# Side-chain swaps in a nanobody against an ASCH domain-containing protein

A binder at this site had to cover an aromatic ring and small hydrophobic side chains while accommodating the acidic and basic groups around them. The target was an ASCH domain-containing protein from unclassified Methanocorpusculaceae, and the binder was a nanobody (VHH). All structures and changes in binding were computational estimates, not measurements.

Target sequence: MSKIILPFSQQMQAAIKDGRKCCTSRTHKKGEAGDIFSIDGQLFRITHIIEMYADSVAKELYGAEGFNSPAGFIGWWTANKGKFDPVQVLQVHFFAAVLPVQSVGFVSAAKV

Starting nanobody: QVQLAESGGGLVQAGGSLRLSCAASGRTSGLEVMGWFRQAPGKERDFVAGIRIASGTTYYADSVKGRFTITRDNYKNTLYLQMDSLKPEDTAVYYCKGVYRDSSTYRLEDVWGQGTLVTVSS

The two are predicted to dock like this:
């Protein structure tokens, strides 16, 4: 488990903080399961990394990538990477927000 | 583990046709994808066409749609690229690519052929 730097555009950072985006697909692994990254002080942990073909990511994970459609993901990829190779193997990093030190909600909620 | 050998490149006039072959040998049971890429002098290697082996799903770059056809002979483990209506812009070294799943690591691995030159004269 390590703390790593995982870069995102401002638009993608907002989607992650809002819970709309819960994975990022990269051409190479950027870390390992258990690694932690930060966005504006908020911590996220990579839960697992899988290999998928780019077309499969577009069709199955566009929502988790923070897009409204497969075409939206493909269009963004093409604009940012110059081309879309549908059979390129991608490293799909899933992640989740790290909750603060276990807040036992029953204790806190019961006192309110 | 998997070896790829391309053949069928050569010199052809614009408007002509060529058929490329890519023979896969070795441990081919793990192959999931085969495809064709091309690299013109001074350019990056670009996707041309691909096929998912299990489903038979095919993919084409926009620049070759309607002119090129990818097919595979499952019995011979041979990938073909039929190239029709060739243009000088199609001049490149064409590479066969395979993607296979390593049975011990369960990782997807790329394998490349050595390339075959296609020259389209005007």
């Amino acid at each position: 488990m390590s703390k790593i730097i995982l870069p995102f555009s401002q638009q993608m950072q907002a989607a992650i903080k809002d819970g709309r985006k819960c994975c990022t697909s990269r051409t190479h692994k950027k870390g390992e399961a258990g690694d932690i990254f930060s966005i504006d002080g908020q911590l996220f942990r990579i839960t697992h990394i899988i290999e998928m073909y780019a077309d499969s990511v577009a069709k199955e994970l566009y929502g988790a990538e923070g897009f409204n459609s497969p075409a939206g993901f493909i269009g963004w990829w093409t604009a940012n990477k110059g081309k879309f190779d549908p059979v390129q193997v991608l490293q799909v990093h899933f992640f989740a927000a790290v909750l603060p030190v276990q807040s036992v909600g029953f204790v806190s909620a019961a006192k309110v | 583990q998997v070896q790829l050998a391309e053949s069928g490149g050569g010199l052809v006039q614009a408007g002509g046709s060529l058929r490329l072959s890519c023979a896969a040998s070795g441990r081919t049971s793990g192959l999931e994808v085969m495809g064709w890429f091309r690299q013109a002098p001074g350019k990056e290697r670009d996707f041309v066409a691909g096929i998912r082996i299990a489903s038979g799903t095919t993919y084409y770059a926009d620049s070759v749609k309607g002119r090129f056809t990818i097919t595979r002979d499952n019995y011979k483990n041979t990938l073909y690229l039929q190239m029709d209506s060739l243009k000088p812009e199609d001049t490149a070294v064409y590479y066969c690519k395979g993607v296979y799943r390593d049975s011990s690591t369960y990782r997807l691995e790329d394998v490349w052929g050595q390339g075959t030159l296609v020259t389209v004269s005007s």

Residues were numbered sequentially along each chain, without an antibody scheme. Initially, binder Glu32, Val33, Arg52, Val99 and Leu108 surrounded target Tyr53, on a strand. In the binder's framework, Phe37 and Phe47 lay against the target's Asp85–Val87 loop segment, while Glu44, Arg45 and Asp46 engaged target Lys83. Each variant was made from, and compared with, the parent sequence, meaning the best design up to that point.

## V33Y+Y59K

Predicted binding strength for the V33Y+Y59K variant was far lower than for the parent sequence. Binder Val33 (CDR1) had rested against target Tyr53 and Val87. Binder Tyr59 (CDR2) had covered target Asp55, Pro86 and Val87, hydrogen-bonding to Asp55. The variant could not be placed reliably, perhaps through crowding at 33 or loss of the ring at 59.

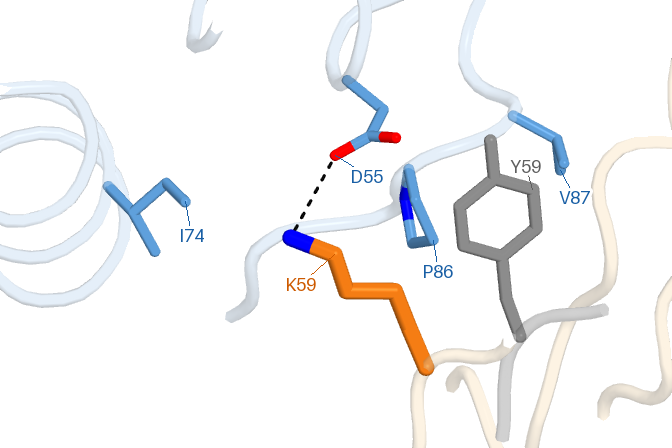
Y59K is shown with target Asp55, Ile74, Pro86 and Val87, with the old side chain gray, the new one orange and target residues blue. Dashes in these pictures mark polar contacts in a single prediction; a bond that most other predictions lack is treated as absent in the text.

## V33M+L108Y

V33M+L108Y was expected to weaken binding greatly. Binder Leu108 (CDR3) had nestled against target Glu51, Tyr53 and Val89, with a backbone hydrogen bond to Glu51. Both swaps added bulk beside target Tyr53, which may explain why no dependable complex emerged.

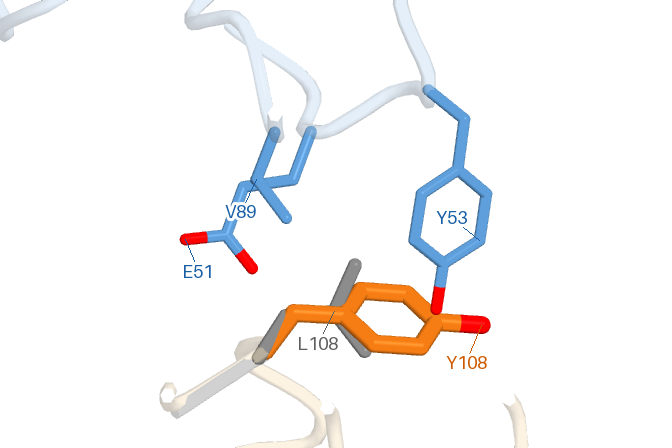
L108Y, overlaid on the parent's pose, is shown with target Glu51, Tyr53 and Val89.

## R52G+R107S

As a variant of the parent sequence, R52G+R107S was modelled as a much weaker binder. Binder Arg52 (CDR2) had lain against target Tyr53 and hydrogen-bonded to Ser56, while binder Arg107 (CDR3) formed a salt bridge with target Glu51. Glycine and serine lack arginine's reach and charge, and the variant's orientation was uncertain.

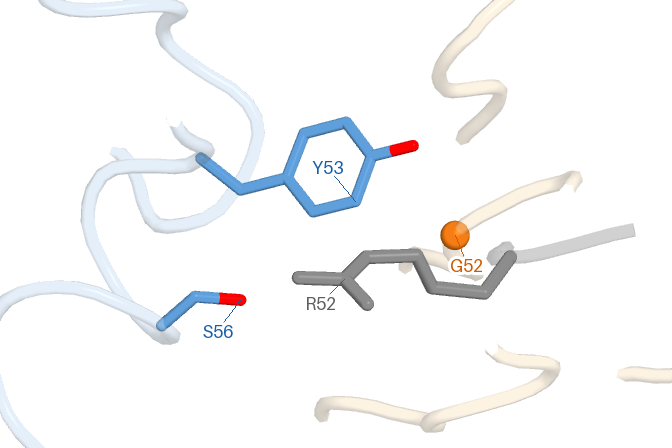
R52G is shown with target Tyr53 and Ser56.

## G30S+Y106G

Introducing G30S+Y106G increased the binder's predicted affinity, and both swaps were carried forward. Binder position 30 (CDR1) made no persistent target contact before or after. Binder Tyr106 (CDR3) had only grazed target Glu51, and Gly106 made no lasting contact. These contacts did not explain the gain; altered loop conformation was one possibility.

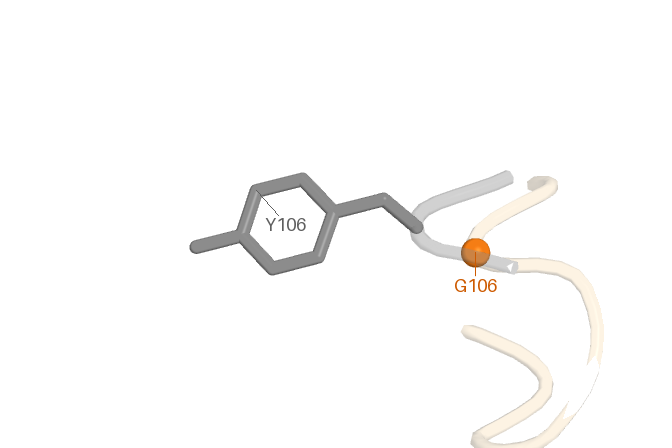
Y106G is shown, with no target residue near enough to draw.

## E32Y+L108M

When E32Y+L108M was tried, modelled binding dropped sharply. Binder Glu32 (CDR1) had hydrogen-bonded to target Tyr53, and binder Leu108 in this parent sat against target Glu51 and Val89. With no trustworthy structure, losing the carboxylate could not be separated from losing leucine's branched shape.

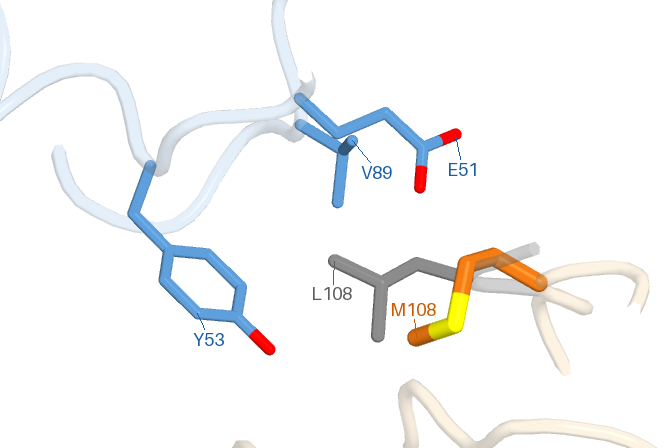
L108M, overlaid on the parent's pose, is shown with target Glu51, Tyr53 and Val89.

## R101Y+L108Y

Predicted affinity for the R101Y+L108Y variant went down steeply. Binder Arg101 (CDR3) had merely brushed target Glu51, whereas binder Leu108 fitted closely against it. That made the ring at 108 the likelier cause, although the new contacts were unresolved.

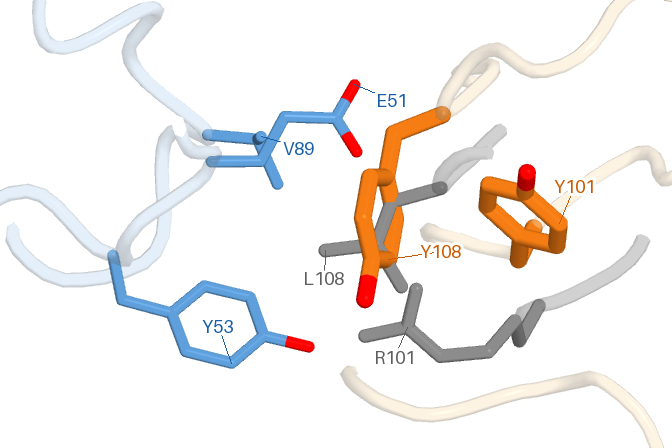
L108Y and R101Y are shown with target Glu51, Tyr53 and Val89.

## R101G+R107K

Computed binding strength for the R101G+R107K variant was far below that of the parent sequence. In this parent, binder Arg107 lay near the like-charged target Lys29, without its original salt bridge. Lysine kept that positive charge, while glycine at 101 gave up a marginal contact and may have loosened CDR3. No reliable arrangement was found.

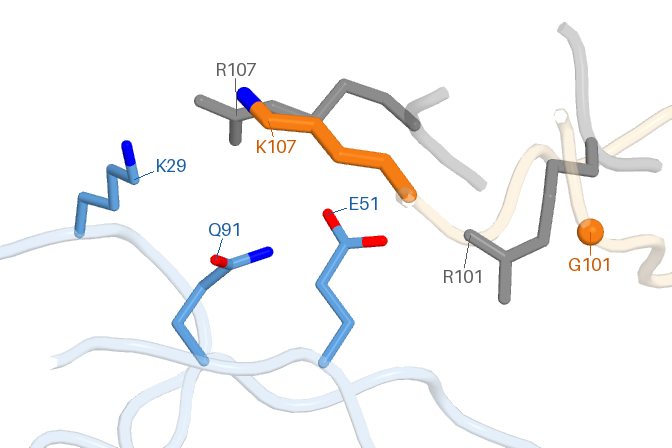
R107K and R101G are shown with target Lys29, Glu51 and Gln91.

## R52Q+L108F

R52Q+L108F was expected to weaken binding severely. Glutamine shortened and neutralized the binder side chain that had reached target Tyr53 and Ser56. Phenylalanine put a rigid ring where leucine had met target Glu51 and Val89. Either could have left the variant without a well-defined fit.

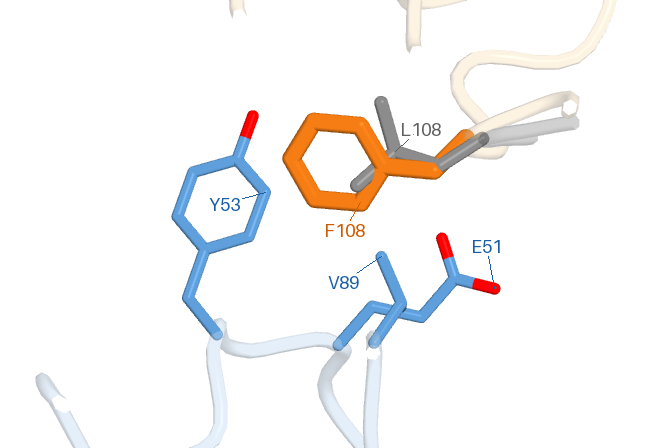
L108F is shown with target Glu51, Tyr53 and Val89.

## V33I+R52K

Relative to the parent sequence, V33I+R52K was a much weaker binder in the model. Isoleucine added just one carbon where valine had touched target Tyr53 and Val87. Lysine retained the charge beside target Tyr53 and Ser56 but lacked arginine's flat guanidinium group. Even this conservative pair could not be positioned confidently, suggesting that exact shape mattered at one or both sites.

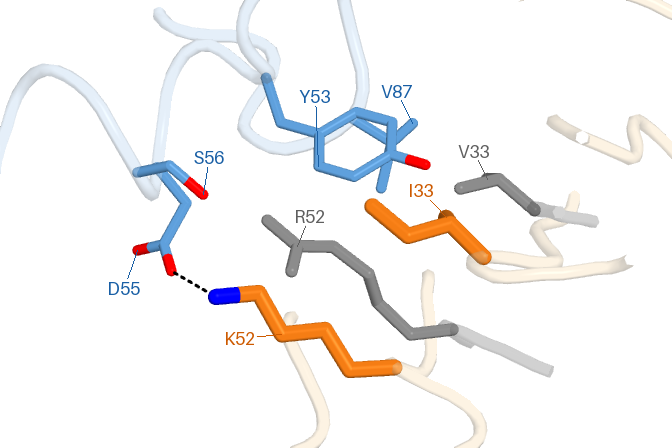
R52K and V33I are shown with target Tyr53, Asp55, Ser56 and Val87.

## E32V+Y59W

Introducing E32V+Y59W greatly decreased the binder's predicted affinity. Valine's side chain could not replace the hydrogen bond to target Tyr53, and tryptophan may have been too large for tyrosine's place over target Asp55, Pro86 and Val87. The resulting geometry was uncertain.

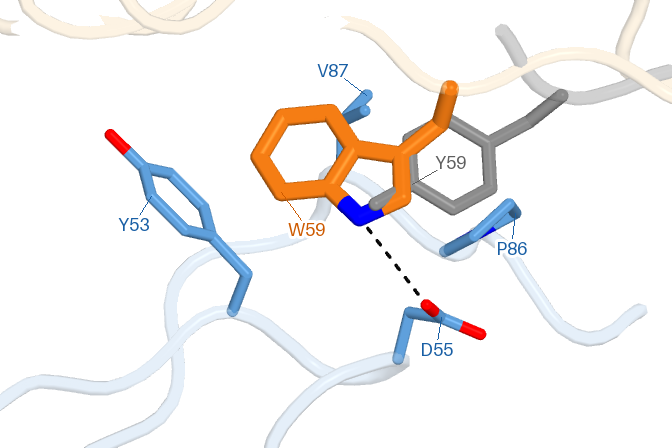
Y59W is shown with target Tyr53, Asp55, Pro86 and Val87.

## R52D+Y59F

With R52D+Y59F, binding fell steeply according to the model. A short acid replaced the arginine that had contacted target Tyr53 and Ser56, possibly inviting repulsion from target Asp55. Binder position 59 lost only its hydroxyl, but no credible complex was available to show either effect.

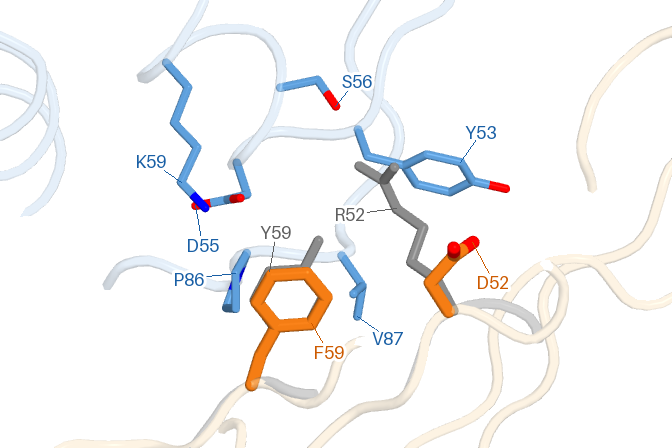
Y59F and R52D, overlaid on the parent's pose, are shown with target Tyr53, Asp55, Ser56, Lys59, Pro86 and Val87.

## E32D+V99T

Predicted affinity for the E32D+V99T variant went up, and it became the parent sequence. Binder Asp32 kept the hydrogen bond to target Tyr53 and now also pressed against that residue. Binder Thr99 (CDR3), similar in shape to valine, preserved its own contact with Tyr53. Elsewhere, binder Arg107 gained close contact with target Glu51. The shorter acid may have allowed a snugger fit, but neither swap was tested alone.

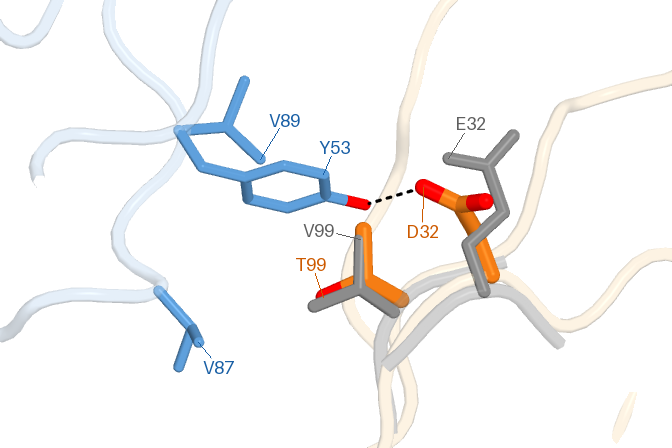
V99T and E32D are shown with target Tyr53, Val87 and Val89.

## R52Y+R107Y

Modelled binding strength for the R52Y+R107Y variant was far lower than for the parent sequence. Binder Arg107, though still near target Lys29, had by now formed a salt bridge with Glu51 and a hydrogen bond to Gln91. Binder Tyr107 lay against Glu51 but made neither bond, a plausible cost. Binder Tyr52 maintained contact with target Tyr53. Binder Tyr59 gained hydrogen bonds to target Asp55 and Lys59 but lost touch with Val87.

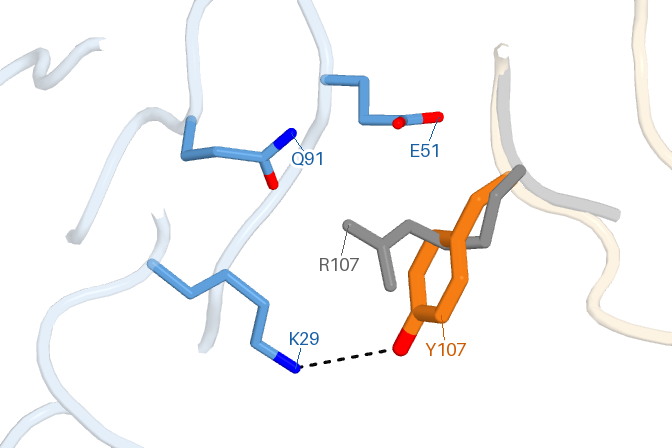
R107Y is shown with target Lys29, Glu51 and Gln91.

## R52V+L108E

R52V+L108E was expected to weaken binding substantially. Valine offered less reach toward target Tyr53. Glutamate brought a negative charge to leucine's place among target Glu51, Tyr53 and Val89, where burial and repulsion were probably both unfavorable. The variant had no convincing binding mode.

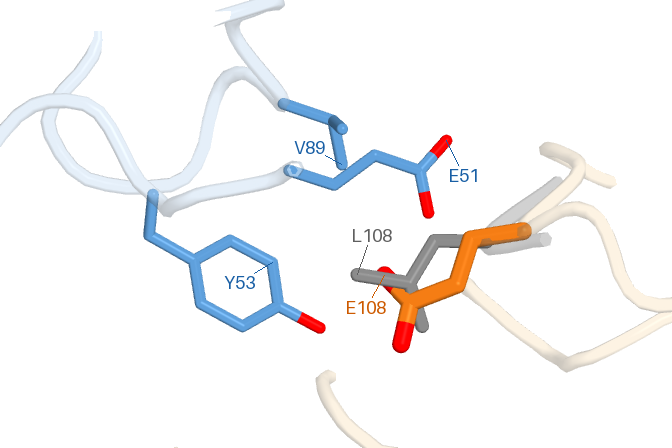
L108E, overlaid on the parent's pose, is shown with target Glu51, Tyr53 and Val89.

## D32A+Y59L

As a variant of the parent sequence, D32A+Y59L was predicted to be a far weaker binder. Alanine removed the carboxylate beside target Tyr53, and leucine lacked the flat ring that had covered target Asp55, Pro86 and Val87. Either loss might explain why the complex was poorly defined.

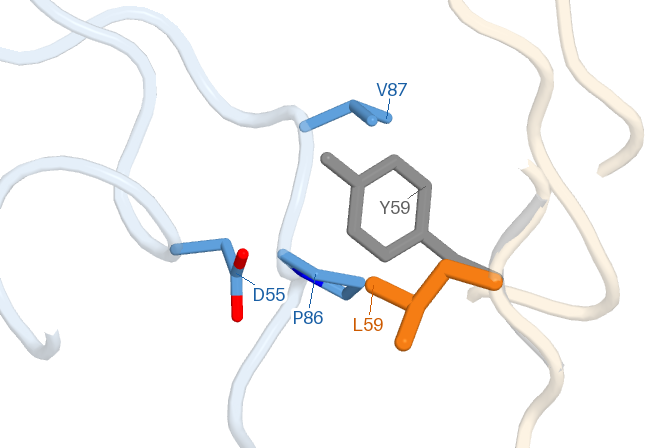
Y59L, overlaid on the parent's pose, is shown with target Asp55, Pro86 and Val87.

## Y59F+D110V

Introducing Y59F+D110V sharply decreased the binder's computed affinity. Binder Phe59 still covered target Asp55, Pro86 and Val87, and binder position 110 (CDR3) had no stable target contact in either form. The contacts left this loss unexplained.

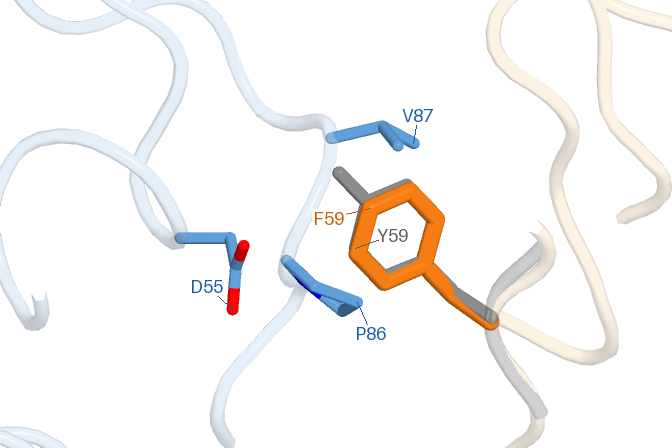
Y59F is shown with target Asp55, Pro86 and Val87.

## D32G+G106D

When D32G+G106D was tried, predicted binding dropped greatly. Binder Gly32 only skimmed target Tyr53, losing aspartate's hydrogen bond and close fit. Binder Asp106, like glycine before it, made no sustained contact. Position 32 thus seemed the likelier cause, although an effect on CDR3 shape remained possible.

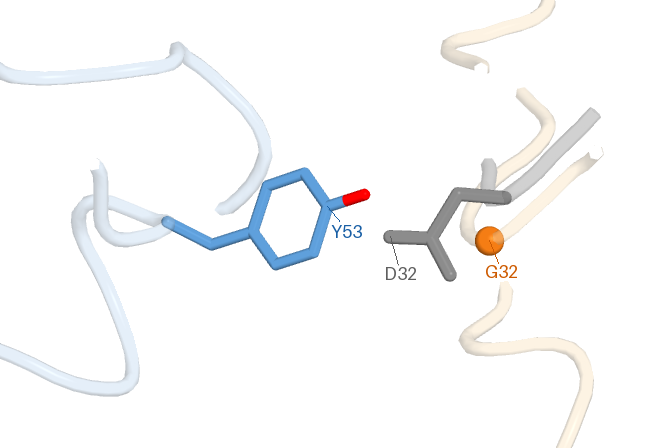
D32G is shown with target Tyr53.

## G30S+E32D+V99T+Y106G

The best design overall carried G30S+E32D+V99T+Y106G. It was predicted to bind far better than the starting nanobody, with a confidently modelled interface.

Final nanobody: QVQLAESGGGLVQAGGSLRLSCAASGRTSSLDVMGWFRQAPGKERDFVAGIRIASGTTYYADSVKGRFTITRDNYKNTLYLQMDSLKPEDTAVYYCKGTYRDSSTGRLEDVWGQGTLVTVSS

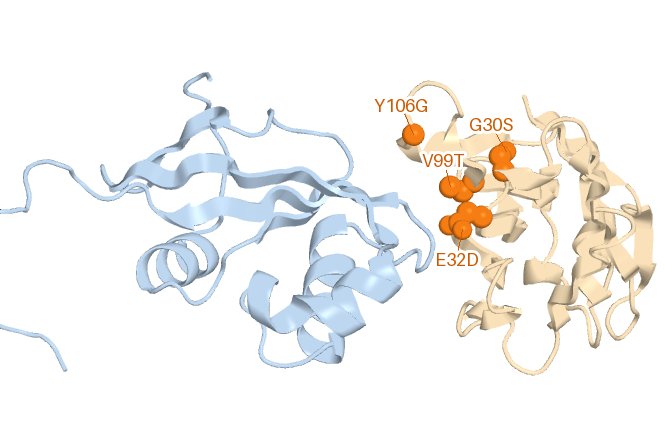
The whole final complex is shown with the target pale blue, the binder pale orange and side chains that differ from the start as orange spheres.

## What the predictions favored

The predictions favored a close-fitting collar around target Tyr53. On the binder, this meant a short hydrogen-bonding acid at 32, valine at 33, arginine at 52, a small branched residue at 99 and leucine at 108. Beside the collar, they favored tyrosine at 59, over target Asp55, Pro86 and Val87, and arginine at 107, reaching target Glu51 and Gln91.

The binder's framework contacts persisted but were never varied. Aromatic Phe37 and Phe47 covered the target loop, acidic Glu44 and Asp46 formed salt bridges with target Lys83, and binder Arg45 made a backbone hydrogen bond to it.

The disfavored variants included those that removed the acid at 32, enlarged 33, put an aromatic, methionine or acid at 108, or replaced Arg52, Tyr59 or Arg107, even conservatively. Because all swaps came in pairs, these preferences at individual positions remained inferences.